User: What chemical problem does this site on RsfS, the ribosomal silencing factor of Desulfomonile tiedjei, pose for a nanobody?

The target sequence is MAPEKTSKEKAEVFLRSALFKKAVDPVLIRLEKLTSLTDYFLIVSAGSGKQVKAIAEAIMQEAHDLGIPRLSAEGVQQGSWALLDYGDVIVHVFQKAVREFYDLEGLWAEAPREEFSRDLKEEIEAGANSPEEEDDWD

The starting nanobody is QVQLVESGGGLVRTGGSLRLSCAASGSTLSDYGFKWYRQAPGLQREWIATIISYSLMLYASSVEGRFTGSRENEETVYLYLNNLEPEDTAVYYCEVLDSSTGKSYWGQGTQVTVSS

This is the structural model for those sequences.
């Protein structure tokens, strides 16, 4: 039987699904010793409500396929901000203005930011260099 | 154009409690974000709480354990102020984000006065 994924490994699985749907600006905040709320926040941005929904659904589908249980999901249908609570990892999918308003990064400015694995870093950088206009053109 | 109303302030003795409310309207999607602040006379406005979701609230250390935020629905949030001290005397404001436009708005505030 394969060992269970660590909390960081779960966060990276979620991020890969988000990047497939072109999420940007990922941040992984380690909260493990700072609050009992969760061990990690994974925060990503999307350009529209439809993209927020698509990212959240991709994450939820992948988690379901891997047998990772979810405690709750909020905001997916409204698409301004989706919150996916997996217990040890909480995923926040924001539209940019909503992310700036809530400023979770500022509230947790002194919490460590986790480095992503090397191949995931390369995927993040590849997505940042892709034209965002590919989905807008008709 | 978003409109919002804070209410629930008043005069209360040390150790007392109040419930503040913030109600927003006017967005086409009724999809709002909420933060609570206060401003005492002669001081800078101070962030005190963020209402992220129905189950996730964040608090400034100065009020953690005494103040509780909650979300009633998409348009209304509360801030419960418990074990009030004279230092809590301030005008309390909510900042409301209209998520559909990315613009935020401030109310006129509600006065909380805590007497000895």
């Amino acid at each position: 039987m394969a060992p269970e994924k660590t909390s960081k490994e779960k966060a990276e699985v979620f991020l890969r699904s988000a990047l497939f749907k072109k999420a940007v600006d990922p941040v992984l905040i380690r909260l493990e010793k700072l609050t009992s709320l969760t061990d990690y926040f994974l925060i990503v941005s999307a350009g529209s409500g439809k993209q927020v929904k698509a990212i959240a659904e991709a994450i939820m589908q992948e988690a379901h396929d891997l047998g990772i249980p979810r405690l709750s999901a909020e905001g997916v249908q409204q698409g301004s901000w989706a919150l996916l609570d997996y217990g040890d990892v909480i995923v926040h999918v924001f539209q940019k203005a909503v992310r700036e308003f809530y400023d979770l990064e500022g509230l947790w400015a002194e919490a460590p930011r986790e480095e992503f694995s090397r191949d995931l870093k390369e995927e993040i950088e590849a997505g940042a260099n892709s034209p965002e206009e590919e989905d807008d053109w008709d | 154009q978003v409109q919002l109303v804070e209410s629930g302030g008043g005069l209360v003795r040390t150790g007392g409690s109040l419930r503040l409310s913030c109600a927003a309207s006017g967005s086409t999607l009724s999809d709002y974000g909420f933060k609570w602040y206060r401003q005492a006379p002669g001081l800078q406005r101070e962030w005190i709480a963020t209402i992220i979701s129905y189950s996730l609230m964040l608090y400034a250390s100065s009020v953690e354990g005494r103040f509780t935020g909650s979300r009633e629905n998409e348009e209304t949030v509360y801030l419960y102020l418990n074990n009030l001290e004279p230092e809590d005397t301030a005008v309390y404001y909510c900042e409301v984000l209209d998520s559909s436009t990315g613009k935020s708005y401030w109310g006129q505030g509600t006065q909380v006065t805590v007497s000895s």

Reply: It must cover aromatic and aliphatic side chains on helices and strands while accommodating the polar groups among them, notably the target's Glu74. All structures and affinity changes here are computational estimates, not measurements. Numbering runs sequentially along each chain.

User: What do the nanobody mutations Lys35Val in CDR1 and Thr50His and Ile52Val in CDR2 do?

Reply: Predicted affinity decreases sharply, and no reliable complex emerges. In the baseline, Lys35 hydrogen-bonds to the target's Phe101 backbone, Thr50 meets its Tyr102, and Ile52 its Trp81 and Leu104. Valine cannot make that bond, but any of the three mutations could be responsible.

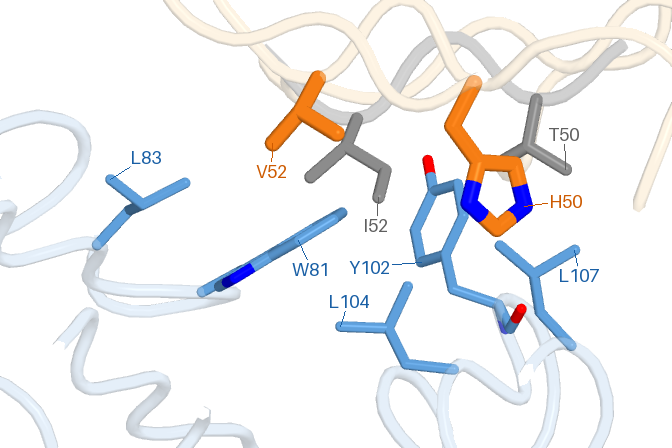
Ile52Val and Thr50His near Trp81, Tyr102 and Leu104, with old side chains gray, new ones orange and target residues blue. Dashes in these pictures mark polar contacts in a single prediction; the description keeps to bonds found in a majority of the models.

User: What about Ser55Thr in CDR2 with Ser99Asn in CDR3?

Reply: Predicted affinity decreases. Thr55 keeps the hydrogen bond to the target's Glu74 and Asn99 settles against its Ser80, but the binder's Leu58 leaves the target's Leu107, perhaps costing hydrophobic burial.

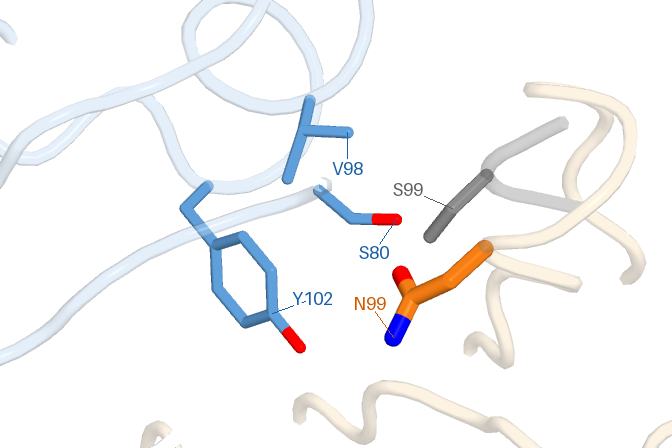
Ser99Asn beside the target's Ser80, Val98 and Tyr102.

User: And Ile52Tyr with CDR3's Glu95Tyr and Ser104Gln?

Reply: There is a large decrease in predicted affinity, with no dependable binding arrangement. The original Glu95 and Ser104 both rest on the target's Phe101; three bulkier residues may crowd the interface.

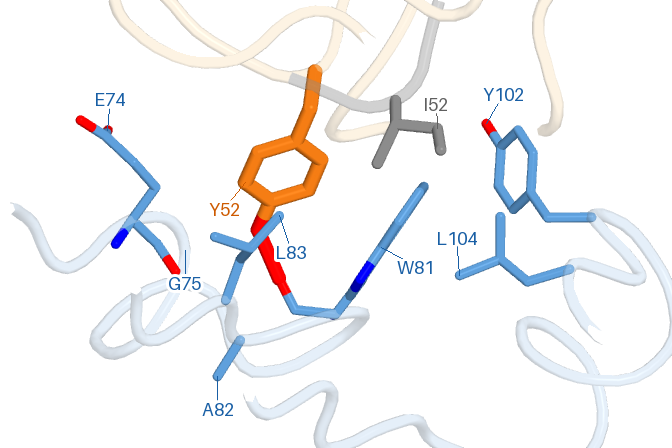
Ile52Tyr near the target's Trp81, Leu83 and Tyr102.

User: How do Ile51Phe and Ile52Leu fare in CDR2?

Reply: Predicted affinity increases, making this candidate the baseline. Position 52 keeps the target's Trp81 and trades its Leu104 for Tyr102, while position 51 stays peripheral. Leucine's different branching may suit these rings, though neither mutation is tested alone.

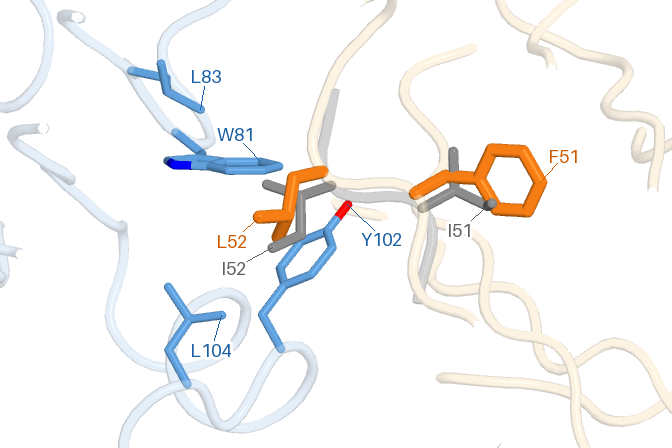
Ile52Leu and Ile51Phe near the target's Trp81, Tyr102 and Leu104.

User: What follows from Leu56Phe and Leu58Phe in CDR2, plus Ser99Tyr?

Reply: Predicted affinity increases, and all three carry forward. Phe56 extends from the target's Leu37 to Leu83 and Ile90, while Phe58 exchanges its Trp108 for Leu37, Leu104 and Leu107. Where serine hardly reached, Tyr99 lies against the target's Ser80, Trp81, Val98 and Tyr102, hydrogen-bonding to Trp81 and Tyr102. Broader nonpolar coverage plausibly outweighs the lost bond from the binder's Asp31 to the target's Ser80.

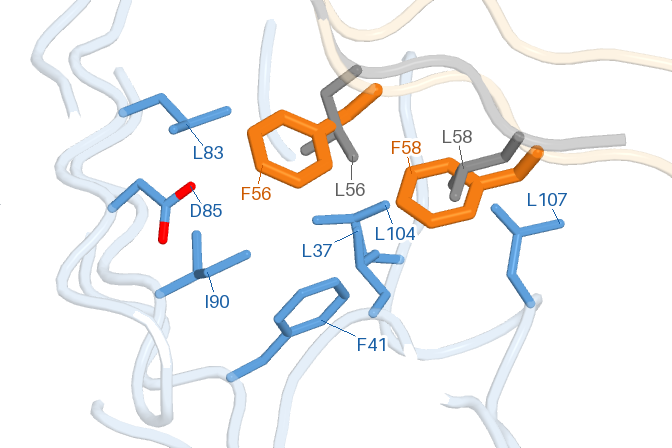
Leu58Phe and Leu56Phe among the target's Leu37, Leu83, Ile90 and Leu107.

User: What about CDR1's Asp31Val with Leu52Ile?

Reply: This pair decreases predicted affinity. Position 31 remains marginal, while position 52 shifts from the target's Leu83 and Tyr102 to Trp81 and Leu104. The binder's Ser53 and Tyr99 lose hold of Trp81, suggesting that small shape changes disturb neighbours.

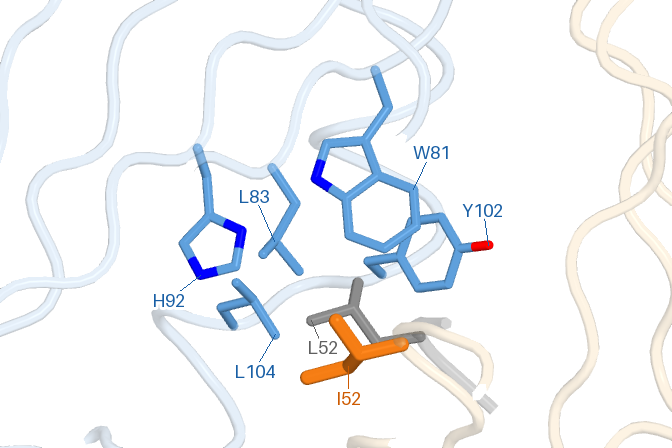
Leu52Ile among the target's Trp81, Leu83, Tyr102 and Leu104.

User: And Thr50Val with Tyr54Leu, both in CDR2?

Reply: Predicted affinity decreases. Val50 keeps the target's Tyr102 and adds Leu107, while position 54 still only grazes its Glu74. These contacts do not explain the decline.

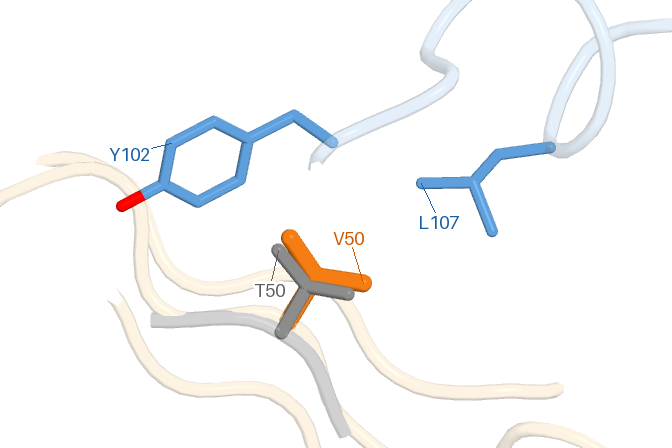
Thr50Val beside the target's Tyr102 and Leu107.

User: What happens with Phe34Asp in CDR1 and Leu97Val in CDR3?

Reply: Predicted affinity decreases steeply. The shorter Val97 retains the target's Phe101 but loses Val98, and the binder's Ser53 and Tyr99 release the target's Trp81. Position 34 has little target contact, but replacing its ring with a charge might unsettle the nanobody's fold.

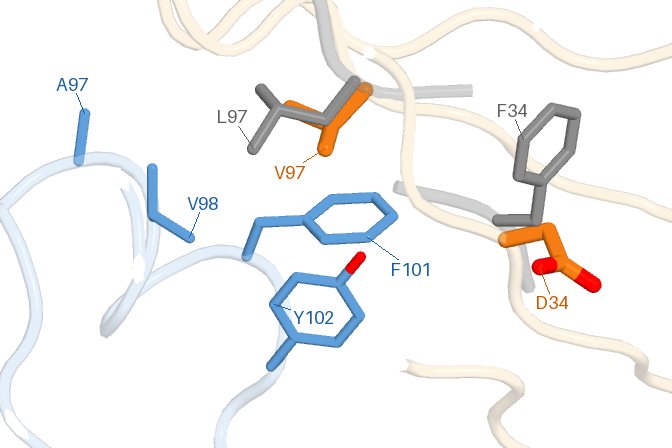
Leu97Val and Phe34Asp near the target's Val98, Phe101 and Tyr102.

User: What of reverting Phe51Ile alongside Tyr54Gln?

Reply: Predicted affinity increases, so this becomes the baseline. The contacts offer no clear reason: position 51 stays peripheral, Gln54 has no consistent partner, and the binder's Leu52 loses the target's Leu83. Neither discarded ring seems essential.

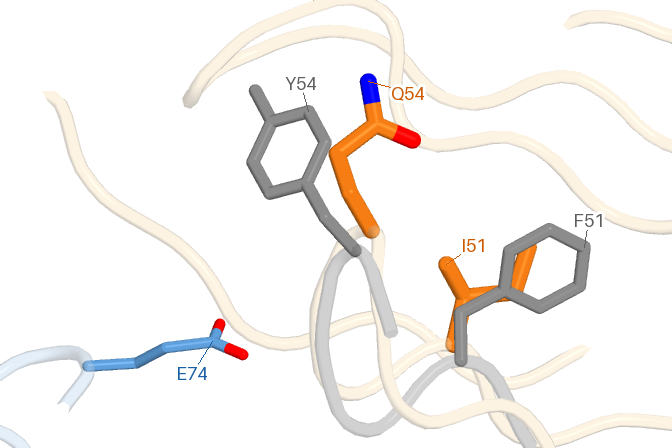
Phe51Ile and Tyr54Gln with the target's Glu74.

User: How does Phe34Met with Ser55Thr compare?

Reply: It decreases predicted affinity. Position 34 still only brushes the target, but Thr55 loses the hydrogen bond to the target's Glu74, and the binder's Ser104 leaves the target's Phe101. Threonine kept that bond earlier, so the loss seems context-dependent.

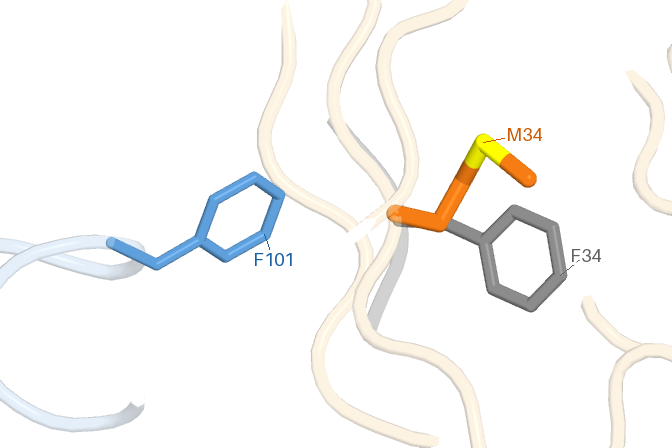
Phe34Met near the target's Phe101.

User: And Asp31Arg with CDR2's Ser53Arg and Phe56Leu?

Reply: Predicted affinity decreases greatly, and the complex cannot be modelled reliably. In the baseline, Ser53 hydrogen-bonds to the target's Glu74 and touches Trp81. Arginine complements that charge but may be too long, while Leu56 offers less hydrophobic surface than phenylalanine.

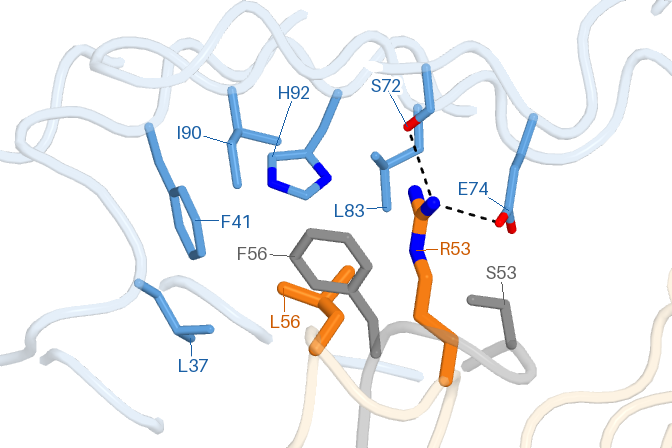
Phe56Leu and Ser53Arg near the target's Leu37, Glu74 and Leu83.

User: What do Leu52Phe and Tyr99Arg do?

Reply: They bring a large decrease in predicted affinity. Phe52 adds the target's Leu104, but Arg99 keeps only its Trp81, giving up tyrosine's other packing and both hydrogen bonds. A flexible cation seems a poor substitute for that ring.

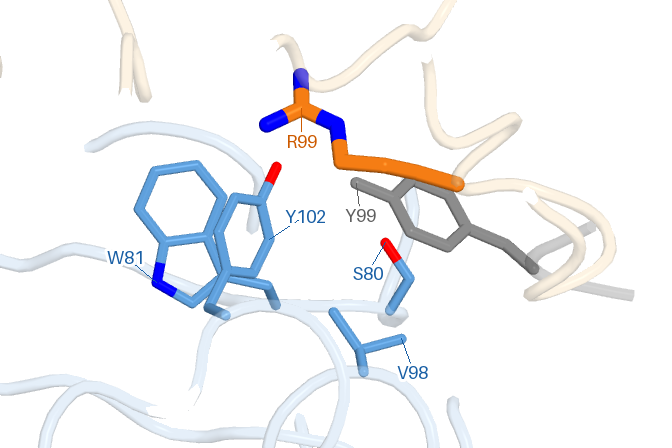
Tyr99Arg among the target's Ser80, Trp81, Val98 and Tyr102.

User: What about Leu97Phe, Gly102Leu and Ser104Thr, all in CDR3?

Reply: Predicted affinity decreases markedly. Phe97 and Leu102 both gain packing against the target's Ala97, yet Thr104 leaves its Phe101 and the binder's Ser55 loses its bond to the target's Glu74. The added bulk may shift the whole nanobody.

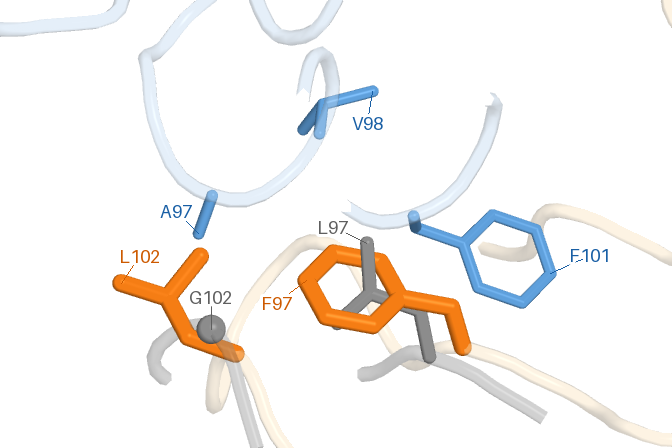
Leu97Phe and Gly102Leu beside the target's Ala97, Val98 and Phe101.

User: And CDR1's Tyr32Phe with Phe56Arg and Ser104Ile?

Reply: The decrease in predicted affinity is large. Positions 32 and 104 keep their contacts, whereas Arg56 loses the target's Leu37 and Ile90, retaining only Leu83. A charge probably suits this greasy patch poorly.

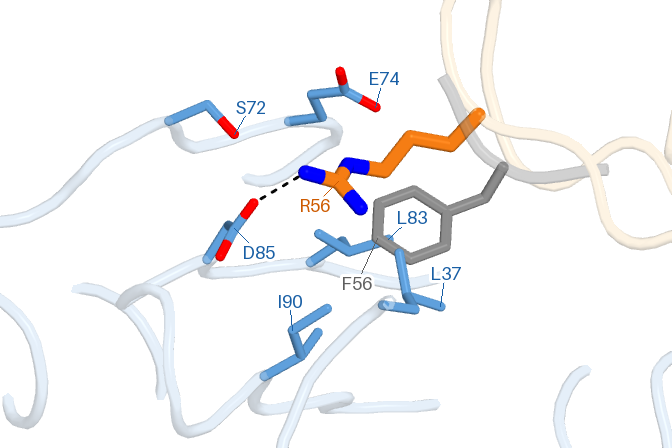
Phe56Arg near the target's Leu37, Leu83 and Ile90.

User: How do Val96Ile and Tyr99Thr fare in CDR3?

Reply: Predicted affinity decreases sharply. Position 96 remains marginal. Thr99 hydrogen-bonds to the target's Ser80 and touches Val98, but loses Trp81 and Tyr102, suggesting that a hydroxyl needs tyrosine's reach to engage them.

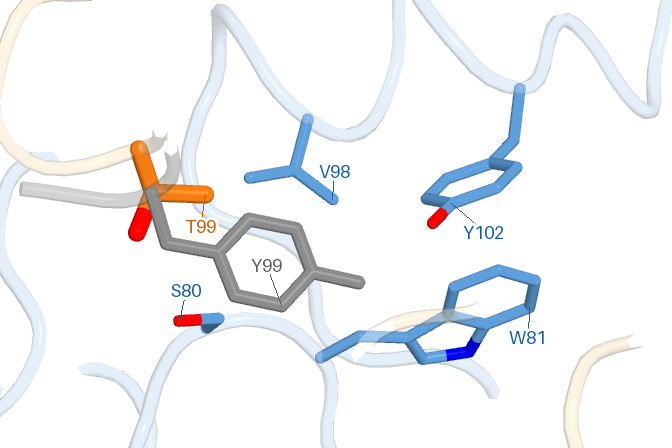
Tyr99Thr among the target's Ser80, Trp81, Val98 and Tyr102.

User: What results from Asp31Thr with Ser53Asp?

Reply: A large decrease in predicted affinity. Position 31 stays peripheral, but Asp53 puts a negative charge beside the target's Glu74, where serine made a hydrogen bond. Repulsion could explain why the binder's Ser55 also loses Glu74 and its Tyr99 loses the target's Trp81.

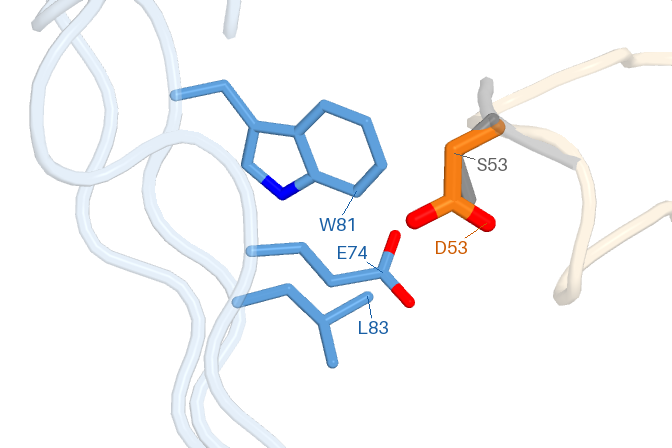
Ser53Asp beside the target's Glu74, Trp81 and Leu83.

User: And Leu52Phe with Phe58Trp?

Reply: Predicted affinity decreases substantially. Phe52 loses the target's Tyr102 and only skims Trp81, which no longer hydrogen-bonds to the binder's Tyr99. Trp58 keeps the target's Leu37, Phe41 and Leu107 but loses Leu104. The larger side chains may not fit together.

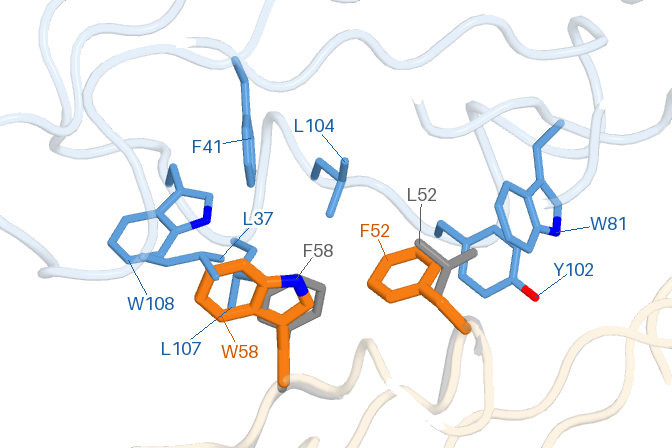
Phe58Trp and Leu52Phe near the target's Leu37, Trp81, Leu104 and Leu107.

User: What about Leu52Val with Phe56Val?

Reply: Predicted affinity decreases heavily. Val52 retains the target's Trp81 and Tyr102, but Val56 largely vacates its Leu37, Leu83 and Ile90 patch, and the binder's Ser53 and Tyr99 lose Trp81. Being hydrophobic is apparently insufficient without enough size.

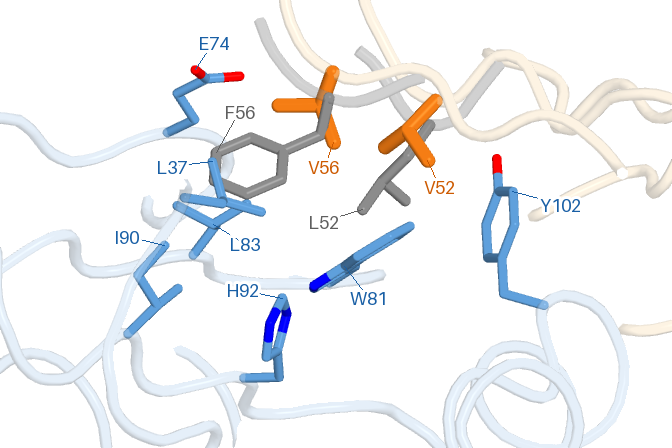
Phe56Val and Leu52Val near the target's Leu37, Trp81, Leu83 and Ile90.

User: Which design comes out best overall?

Reply: The baseline carrying Ile52Leu, Tyr54Gln, Leu56Phe, Leu58Phe and Ser99Tyr, whose interface is confidently modelled and whose predicted affinity is far above the start.

Its sequence is QVQLVESGGGLVRTGGSLRLSCAASGSTLSDYGFKWYRQAPGLQREWIATILSQSFMFYASSVEGRFTGSRENEETVYLYLNNLEPEDTAVYYCEVLDYSTGKSYWGQGTQVTVSS

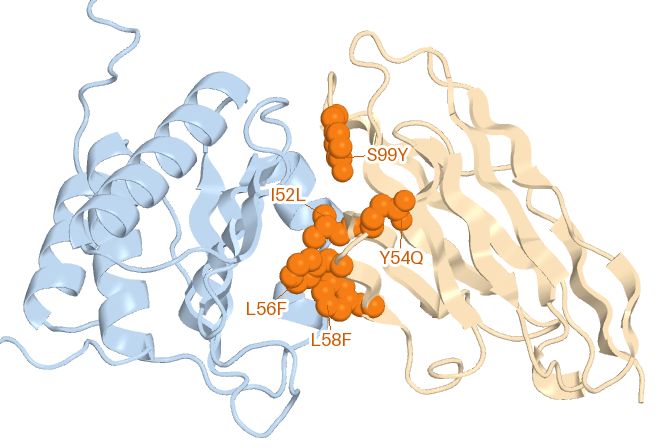
The final complex, with the target pale blue, the binder pale orange and side chains differing from the start as orange spheres.

User: So what does this target want from a binder?

Reply: The predictions favor phenylalanines at binder positions 56 and 58, covering the hydrophobic surface around the target's Leu37, with framework Trp47 against its Leu107. The target's Trp81 and Tyr102 suit leucine at 52 and tyrosine at 99, which combines packing with hydrogen bonding. Small, neutral serines at 53 and 55 serve its Glu74. The binder's Lys35, Glu95, Leu97 and Ser104 surround the target's Phe101, and Thr50 rests on its Tyr102.

The predictions disfavor charge at 53, 56 or 99, shrinking 56 or 99, and aromatic or beta-branched residues at 52. Because every candidate combines mutations, these preferences remain inferences.